User: A phenylalanine sits on a strand beside a helix at this site on the HicA toxin, from a Bacteroidota toxin-antitoxin system. How does an antibody Fv meet it?

The target: MSTRHLRNISISQFESFLELALCQFKKNEKGHCQYTRADLNRPIVFQNHIDPIPEFIVKNLLRLFPYSKDDYFDILEGTKIVNRKSLKVFELINKKVSD

The starting Fv: VH: QVQLQQSDAELVKPGASVKISCKASGYEFPPPIRHWVKQKPEQGLEWIGYIIRYNGYPKYNEKFKGKATLTADKSSSTAYMQLNSLTSEDSAVYFCKMLSGFYWGQGTTLTVSS VL: DIVMTQSQKFMSTSLGNRVSVTCKASQNIGSLIAWFQQKPGQSPKTLIYSSSYRISGVPDRFTGSGSGTDFTLTINNVQSEDLAEYFCQQIGSQPPTFGGGTKLEIK

This is the structural model for those sequences.
């Protein structure tokens, strides 16, 4: 269950997670990328020139979400889907694999 | 320098299939998601879907299910779109794109002609 | 599917003028819209994301505004290189649908 690590997470992978989690790109200014999602308490902000993102930074950014480490990877891999129910309501759905 | 390089223009007959490639370069860690868009000159732009490189799972616009098949090479940062059972309605320019950095490929023109 | 409507297919203007390209969504999309420029024979280029965020390298004479269902791309001080087609796209719901485009001509 813990074979997937938050070490060596590239900016591009993390941005792919943000896209799949239905976050919106806001700006890239003064060495920082900023994303938002309407249900989060704070914007997602990280330095755009430090790649891979340091592990403690990834952990701190993920704390903004109601998602576990396993949810992060499941979203990236497509086994869980973030669904927008309304402008501010987001649902995390298990994608069932048909045999 | 980040680039999306698509395969060359295709001239094909109705009923055939074609496979268009899109290679990302200029990244040490290539982005895992590649989007595809269809453009006809008088009919505008349509989102076809995306492909996730990690596990090859595609997401499709319902309109393009059965027409398009999206795949990706895990090792080469190349995404592919196969178009099946071609008709003249499939004649268009097809673009790949990435949200990360807002890059678009140069486009691949498909002409379906008898 | 959310329908994005650009009611003006063609617009003509003179150098230095201000023009506004409009886009209407069939339902409330908040600020979840992008704007693209496509010059003749070229790939689209992203100008504005999330209604008003100008992408790096885009001249500040391009501004985006609007929320809900009504959105505007404004081009101030129109230049000859602004000859292009302009598209909106809603980015909050799948499929992320495009407007039909507005062709800007310079007299």
């Amino acid at each position: 269950m813990s074979t997937r690590h938050l070490r060596n997470i590239s900016i591009s992978q993390f941005e792919s997670f943000l896209e799949l989690a239905l976050c919106q790109f806001k700006k890239n200014e003064k060495g920082h990328c900023q994303y938002t999602r309407a249900d989060l308490n704070r914007p997602i902000v990280f330095q755009n020139h430090i790649d891979p993102i340091p592990e403690f930074i990834v952990k701190n950014l993920l704390r903004l979400f109601p998602y576990s480490k396993d949810d992060y990877f499941d979203i990236l891999e497509g086994t869980k889907i973030v669904n927008r129910k309304s402008l501010k309501v987001f649902e995390l759905i298990n994608k069932k694999v048909s045999d | 320098q980040v680039q999306l390089q698509q395969s060359d223009a295709e001239l094909v007959k109705p009923g055939a299939s074609v496979k268009i490639s899109c290679k990302a370069s200029g990244y040490e860690f290539p982005p895992p998601i590649r989007h595809w868009v269809k453009q006809k000159p008088e009919q505008g732009l349509e989102w076809i879907g995306y492909i996730i490189r990690y596990n090859g799972y595609p997401k499709y616009n319902e309109k393009f299910k059965g027409k398009a098949t999206l795949t990706a090479d895990k090792s080469s940062s190349t995404a592919y779109m196969q178009l099946n059972s071609l008709t003249s309605e499939d004649s268009a320019v097809y673009f790949c794109k990435m949200l990360s950095g807002f890059y678009w490929g140069q486009g691949t023109t498909l002409t379906v002609s008898s | 599917d959310i329908v994005m409507t650009q009611s003006q297919k063609f617009m003509s203007t003179s150098l230095g003028n201000r023009v506004s390209v409009t886009c209407k969504a069939s339902q409330n999309i908040g600020s979840l819209i992008a704007w693209f420029q496509q010059k003749p024979g070229q790939s689209p280029k992203t100008l504005i994301y999330s209604s008003s965020y100008r992408i790096s390298g885009v001249p500040d004479r391009f501004t985006g505004s609007g929320s809900g269902t009504d959105f505007t791309l404004t081009i101030n001080n129109v230049q000859s290189e602004d000859l292009a087609e302009y598209f909106c796209q809603q980015i909050g719901s799948q499929p992320p649908t495009f407007g039909g485009g507005t062709k800007l001509e310079i007299k």

Model: That is target F25, which lies against heavy F102, light Y49 and light Y53. The heavy chain also covers the helix from target S12 to L20 and reaches target L76 and E77. Numbering is sequential along each chain, and residues not marked heavy or light belong to the target. All structures and binding effects here are evaluated by computer, with nothing measured.

User: What happens with heavy F102M and light G92K?

Model: The mutant is predicted to bind worse than the start. Heavy F102 in CDR-H3 rests on F25, and light G92 in CDR-L3 grazes R84. Losing a ring or placing lysine near arginine could each hurt, but the mutant has no reliable pose to check.

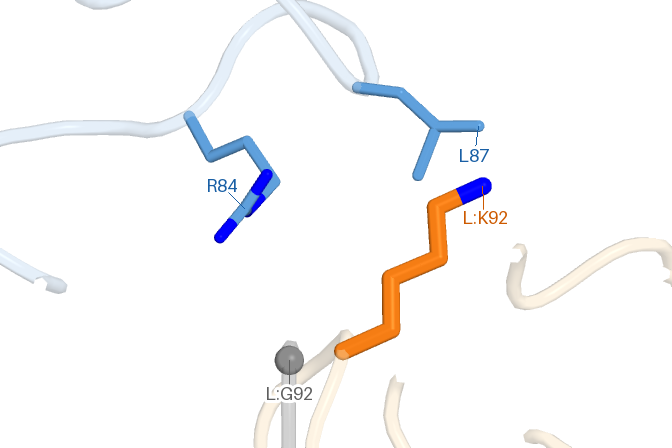
Light G92K overlaid on the earlier pose near R84 and L87, with the old side chain gray, the new one orange and target residues blue. Here and below, any dashes link polar atoms that lie close in one sampled model; only those that persist from model to model count as bonds in the text.

User: And heavy I33Y with heavy I52V?

Model: They come out behind in the prediction. Heavy I33 in CDR-H1 lies against S16, E19 and L20, while heavy I52 in CDR-H2 brushes L20 and L76. Tyrosine may crowd the helix, or valine fall short, but the new placement is uncertain.

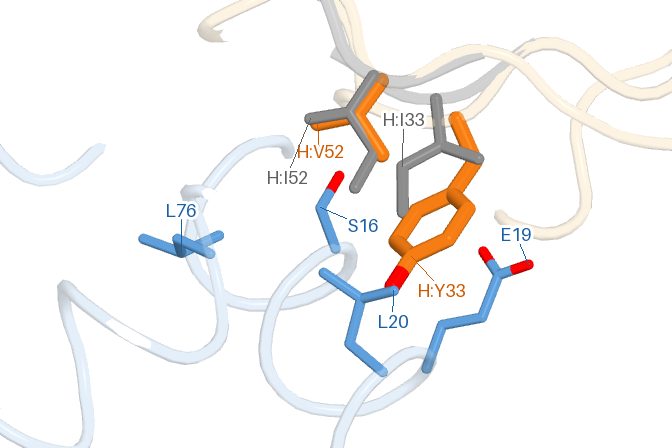
Heavy I33Y and I52V overlaid on the earlier pose by S16, E19, L20 and L76.

User: What does light Y49G do?

Model: It is predicted to diminish binding. This framework tyrosine leans on F25, and glycine removes its whole side chain. No dependable pose emerges, so the value of that aromatic contact is an inference.

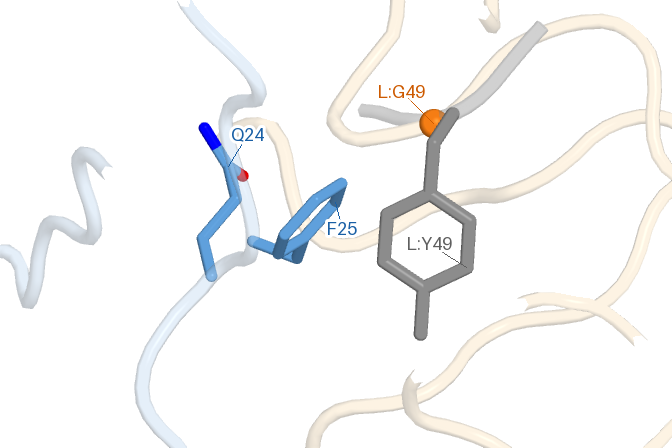
Light Y49G beside Q24 and F25.

User: How about heavy I33V alone?

Model: That is a predicted loss, with the binding geometry unresolved. Valine is only one carbon shorter, which suggests the fit against S16, E19 and L20 needs isoleucine's reach.

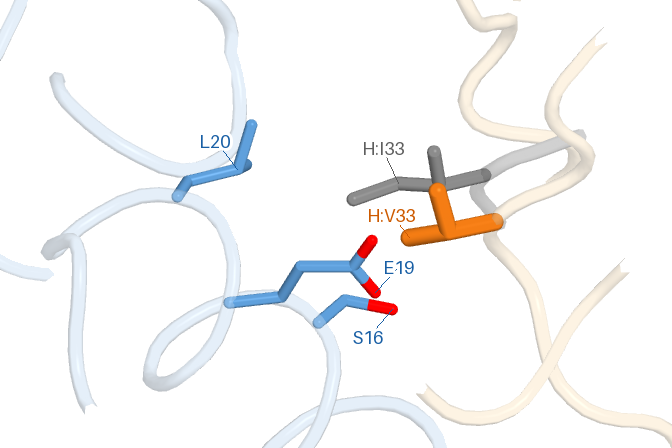
Heavy I33V facing S16, E19 and L20.

User: Heavy F29S with heavy Y54D?

Model: This mutant is predicted to bind better and becomes the running best. In CDR-H1, heavy S29 gives up the ring's contact with S10 but keeps the backbone hydrogen bond to S12. In CDR-H2, heavy D54 loses tyrosine's hydrogen bond to Q13 and its packing against Q13 and L76. Meanwhile, heavy Y57 meets G78, and the heavy P58 backbone bonds to K95. Shedding bulk may let the loops settle, though neither mutation can be credited alone.

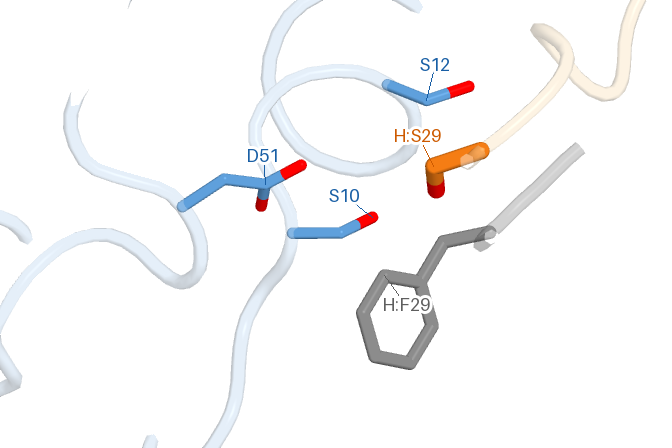
Heavy F29S near S10, S12 and D51.

User: What about heavy I52V by itself on that background?

Model: It brings a large predicted loss. Heavy I52 now sits firmly against L20, and the mutant cannot be placed with confidence. Shortening the side chain probably loosens a hydrophobic fit.

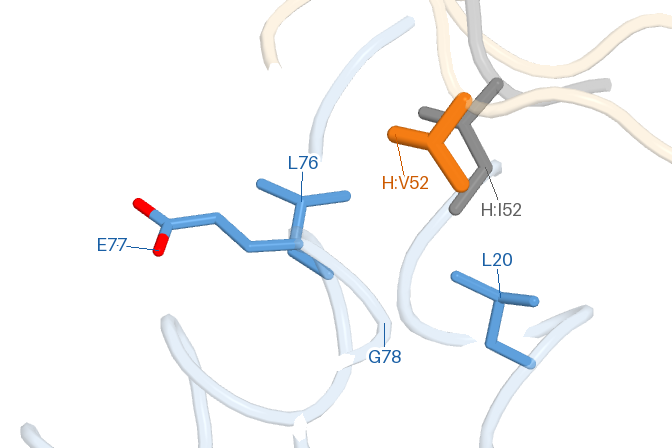
Heavy I52V near L20, L76, E77 and G78.

User: And heavy N55T?

Model: It is predicted to be beneficial and joins the running best. Like asparagine, threonine in this CDR-H2 position lies against E77 and hydrogen-bonds to its backbone, so the contacts do not explain the gain.

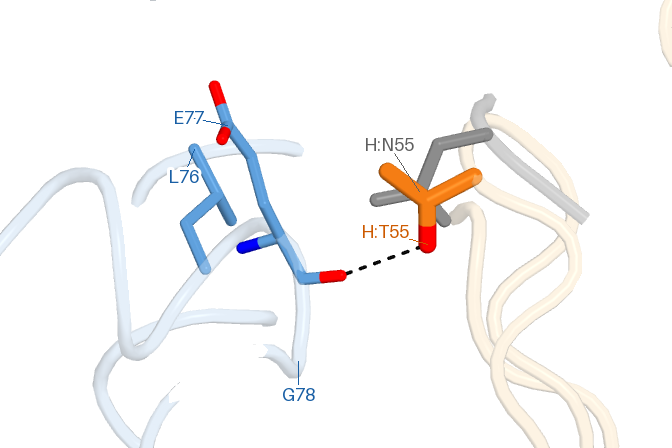
Heavy N55T beside L76, E77 and G78.

User: How do light Y49R and light I91W fare?

Model: They come out far behind in the prediction, without a trustworthy pose. Arginine replaces a ring that meets F25, and tryptophan adds bulk in CDR-L3, where light I91 has no stable target contact. Either could be responsible.

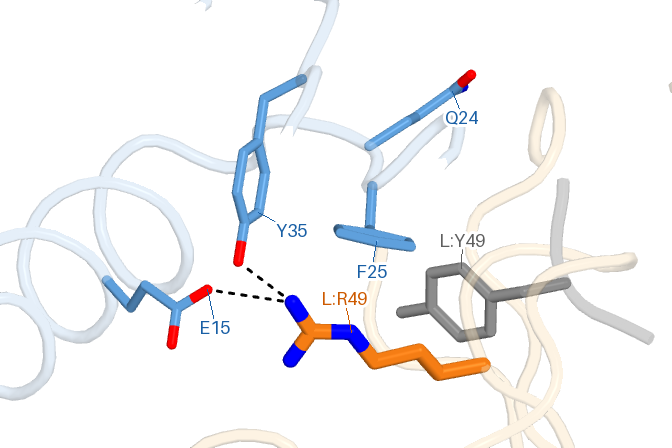
Light Y49R with E15, Q24, F25 and Y35.

User: Heavy P58Q with light I91Y?

Model: The pair is predicted to bind much worse, and its placement is unclear. Proline may hold the heavy P58 backbone in shape for its bond to K95. However, this mutant also puts a large aromatic at light 91, so the cause stays open.

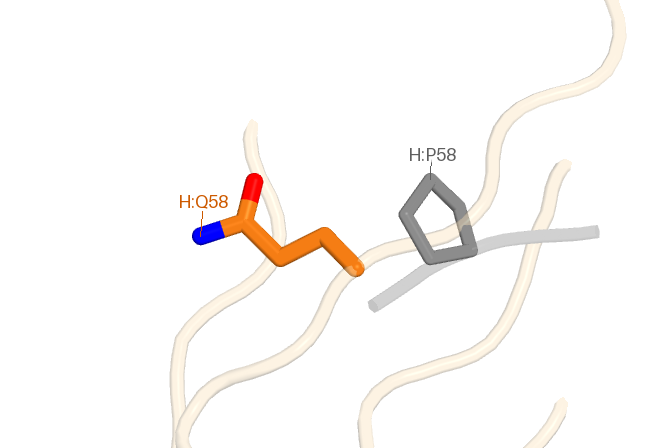
Heavy P58Q, with no target residue close enough to draw.

User: What if heavy I52V comes with light Y53N?

Model: That is predicted to be deleterious. Heavy V52 loses L20 and only skims L76, while light N53 in CDR-L2 hardly reaches K26, where tyrosine rested. Heavy S29 and P58 lose their backbone bonds to S12 and K95, and heavy Y57 leaves T79. Both shorter side chains seem to cover less surface.

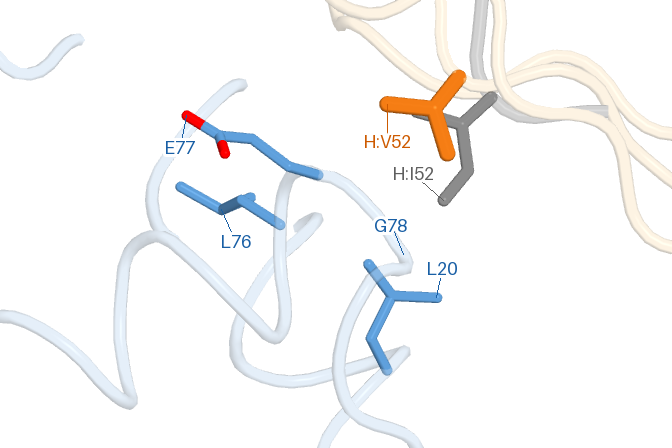
Heavy I52V with L20, L76, E77 and G78.

User: What does light G92R do alone?

Model: It is predicted to diminish binding. The backbone hydrogen bond to R84 survives, and arginine adds contact with L87, so the contacts do not account for the loss. Positive charge near R84 may be unfavorable, which would also fit the lysine mutant.

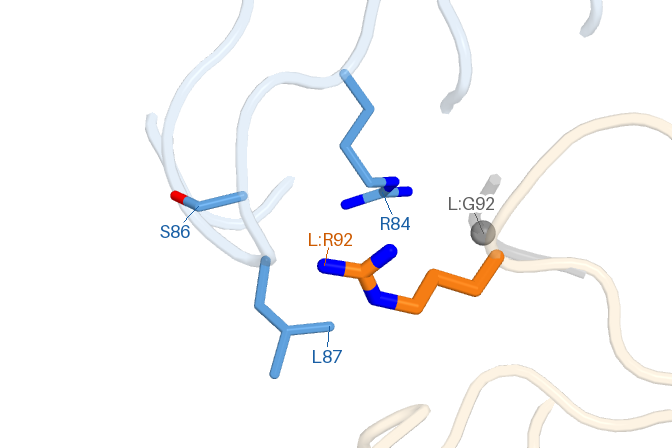
Light G92R near R84, S86 and L87.

User: Heavy P32G and heavy S100W?

Model: Together they give a large predicted loss. Heavy G32 keeps little of proline's contact with S16. In CDR-H3, heavy W100 trades serine's hydrogen bond to E15 for packing against E19 and F25. The antibody shifts, separating heavy T55 from E77 and breaking the heavy S29 backbone bond to S12. Extra bulk or a looser CDR-H1 could drive that movement.

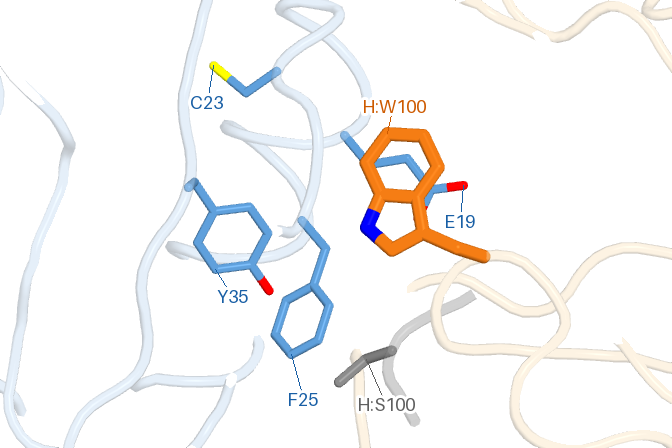
Heavy S100W near E19, C23, F25 and Y35, with the old binder overlaid on the new pose.

User: And heavy Y57T with heavy F102Y?

Model: This mutant is predicted to bind far worse. Threonine removes a ring that covers G78 and T79, and tyrosine adds a hydroxyl to the ring meeting F25. With no credible pose, their effects cannot be separated.

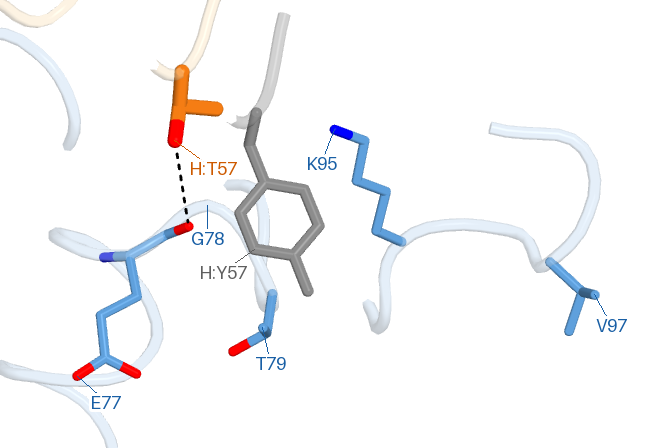
Heavy Y57T near E77, G78, T79, K95 and V97.

User: What about heavy F102L?

Model: It is predicted to be strongly deleterious. Leucine still touches F25, but heavy S100 loses its bond to E15 and heavy Y57 loses T79. Hydrophobicity alone seems insufficient, and the flat ring may help seat the antibody.

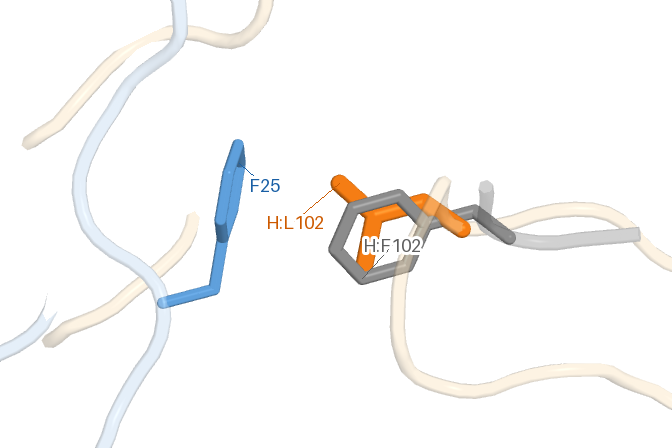
Heavy F102L against F25.

User: Heavy S29R with heavy F102Y?

Model: They fall far behind in the prediction. Heavy R29 exchanges serine's hydrogen bonds to S12 for contact with I11, a salt bridge to E15 and a bond to the N48 backbone. Heavy Y102 scarcely meets F25. The pose moves, bringing light L32 onto R84 but costing heavy T55 its bond to E77, heavy Y57 its contact with T79 and heavy P58 its bond to K95. The new contacts apparently cannot make up for these losses.

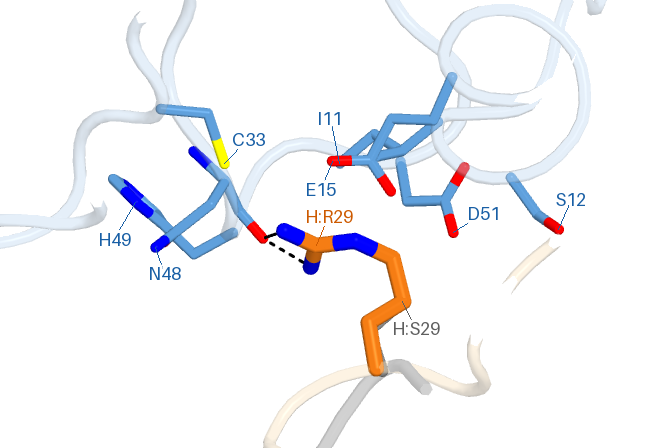
Heavy S29R near I11, S12, E15, N48 and D51, with the old binder overlaid on the new pose.

User: How about heavy S100L and light N28L?

Model: The result is a large predicted loss. Heavy L100 lies against E19 and Y35 but cannot hydrogen-bond to E15. Light 28 in CDR-L1 only brushes L87 either way. That points tentatively to heavy 100, as with tryptophan.

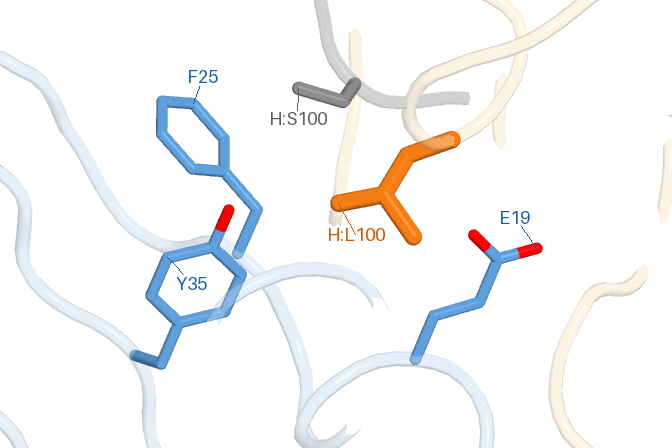
Heavy S100L near E19, F25 and Y35, with the old binder overlaid on the new pose.

User: Heavy P30T with heavy P31S?

Model: They are predicted to boost binding and enter the running best. Heavy P30 grazes S12 and heavy P31 rests on it. Both replacements bond to S12 through their backbones, and heavy S31 also hydrogen-bonds to S16. Proline lacks a backbone NH, so this CDR-H1 stretch plausibly gains donors suited to the polar end of the helix.

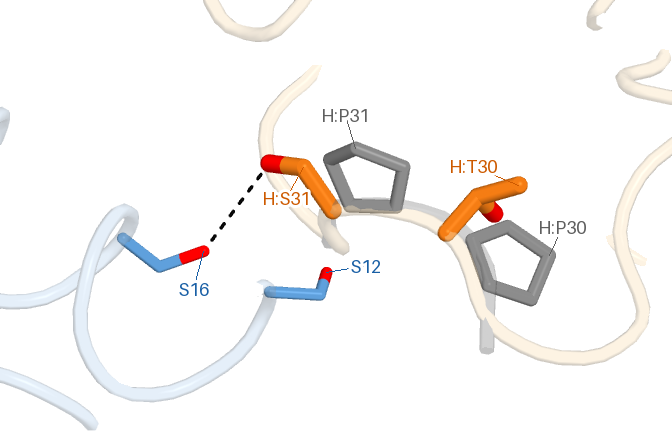
Heavy P30T and P31S beside S12 and S16.

User: And heavy L99G with light S52T?

Model: The mutant is predicted to bind worse. Heavy L99 in CDR-H3 lies along E19, which glycine hardly reaches. Light 52 in CDR-L2 makes no lasting target contact as either residue, so the missing leucine is the likelier cause.

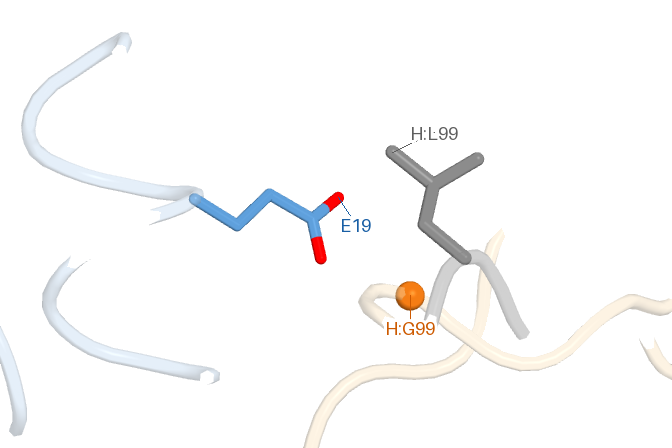
Heavy L99G beside E19.

User: Which design is best overall?

Model: The one carrying heavy F29S, P30T, P31S, Y54D and N55T. It is predicted to bind far better than the start, with a confidently modelled interface.

Its sequence: VH: QVQLQQSDAELVKPGASVKISCKASGYESTSPIRHWVKQKPEQGLEWIGYIIRDTGYPKYNEKFKGKATLTADKSSSTAYMQLNSLTSEDSAVYFCKMLSGFYWGQGTTLTVSS VL: DIVMTQSQKFMSTSLGNRVSVTCKASQNIGSLIAWFQQKPGQSPKTLIYSSSYRISGVPDRFTGSGSGTDFTLTINNVQSEDLAEYFCQQIGSQPPTFGGGTKLEIK

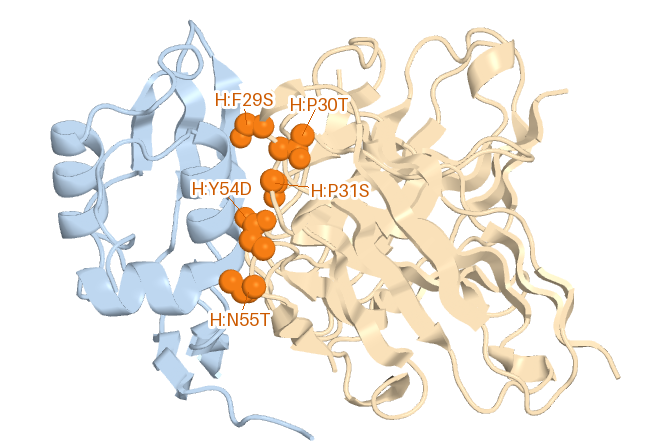
The final complex, with the target pale blue, the binder pale orange and side chains that differ from the start as orange spheres.

User: So what does this target want from a binder?

Model: The predictions favor aromatic rings around F25: phenylalanine at heavy 102 and tyrosines at light 49 and 53. Along S16, E19 and L20, they favor close packing from heavy P32, I33, I52 and L99, with heavy Y50 against L20 and heavy H35 bonding to E19.

Near S12 and S16, small polar residues at heavy 29 to 31 do well. The CDR-H2 edge suits threonine at heavy 55 for E77, with heavy Y57 over G78 and T79 and the heavy P58 backbone bonding to K95. Light S50 bonds to Q24 and the F25 backbone, and the light G92 backbone to R84.

The predictions argue against shortening heavy I33 or I52, replacing the rings at heavy 102 or light 49, and adding positive charge at light 92. Bulk at heavy 100 or light 91 also looks unfavorable, though that evidence comes only from paired mutations.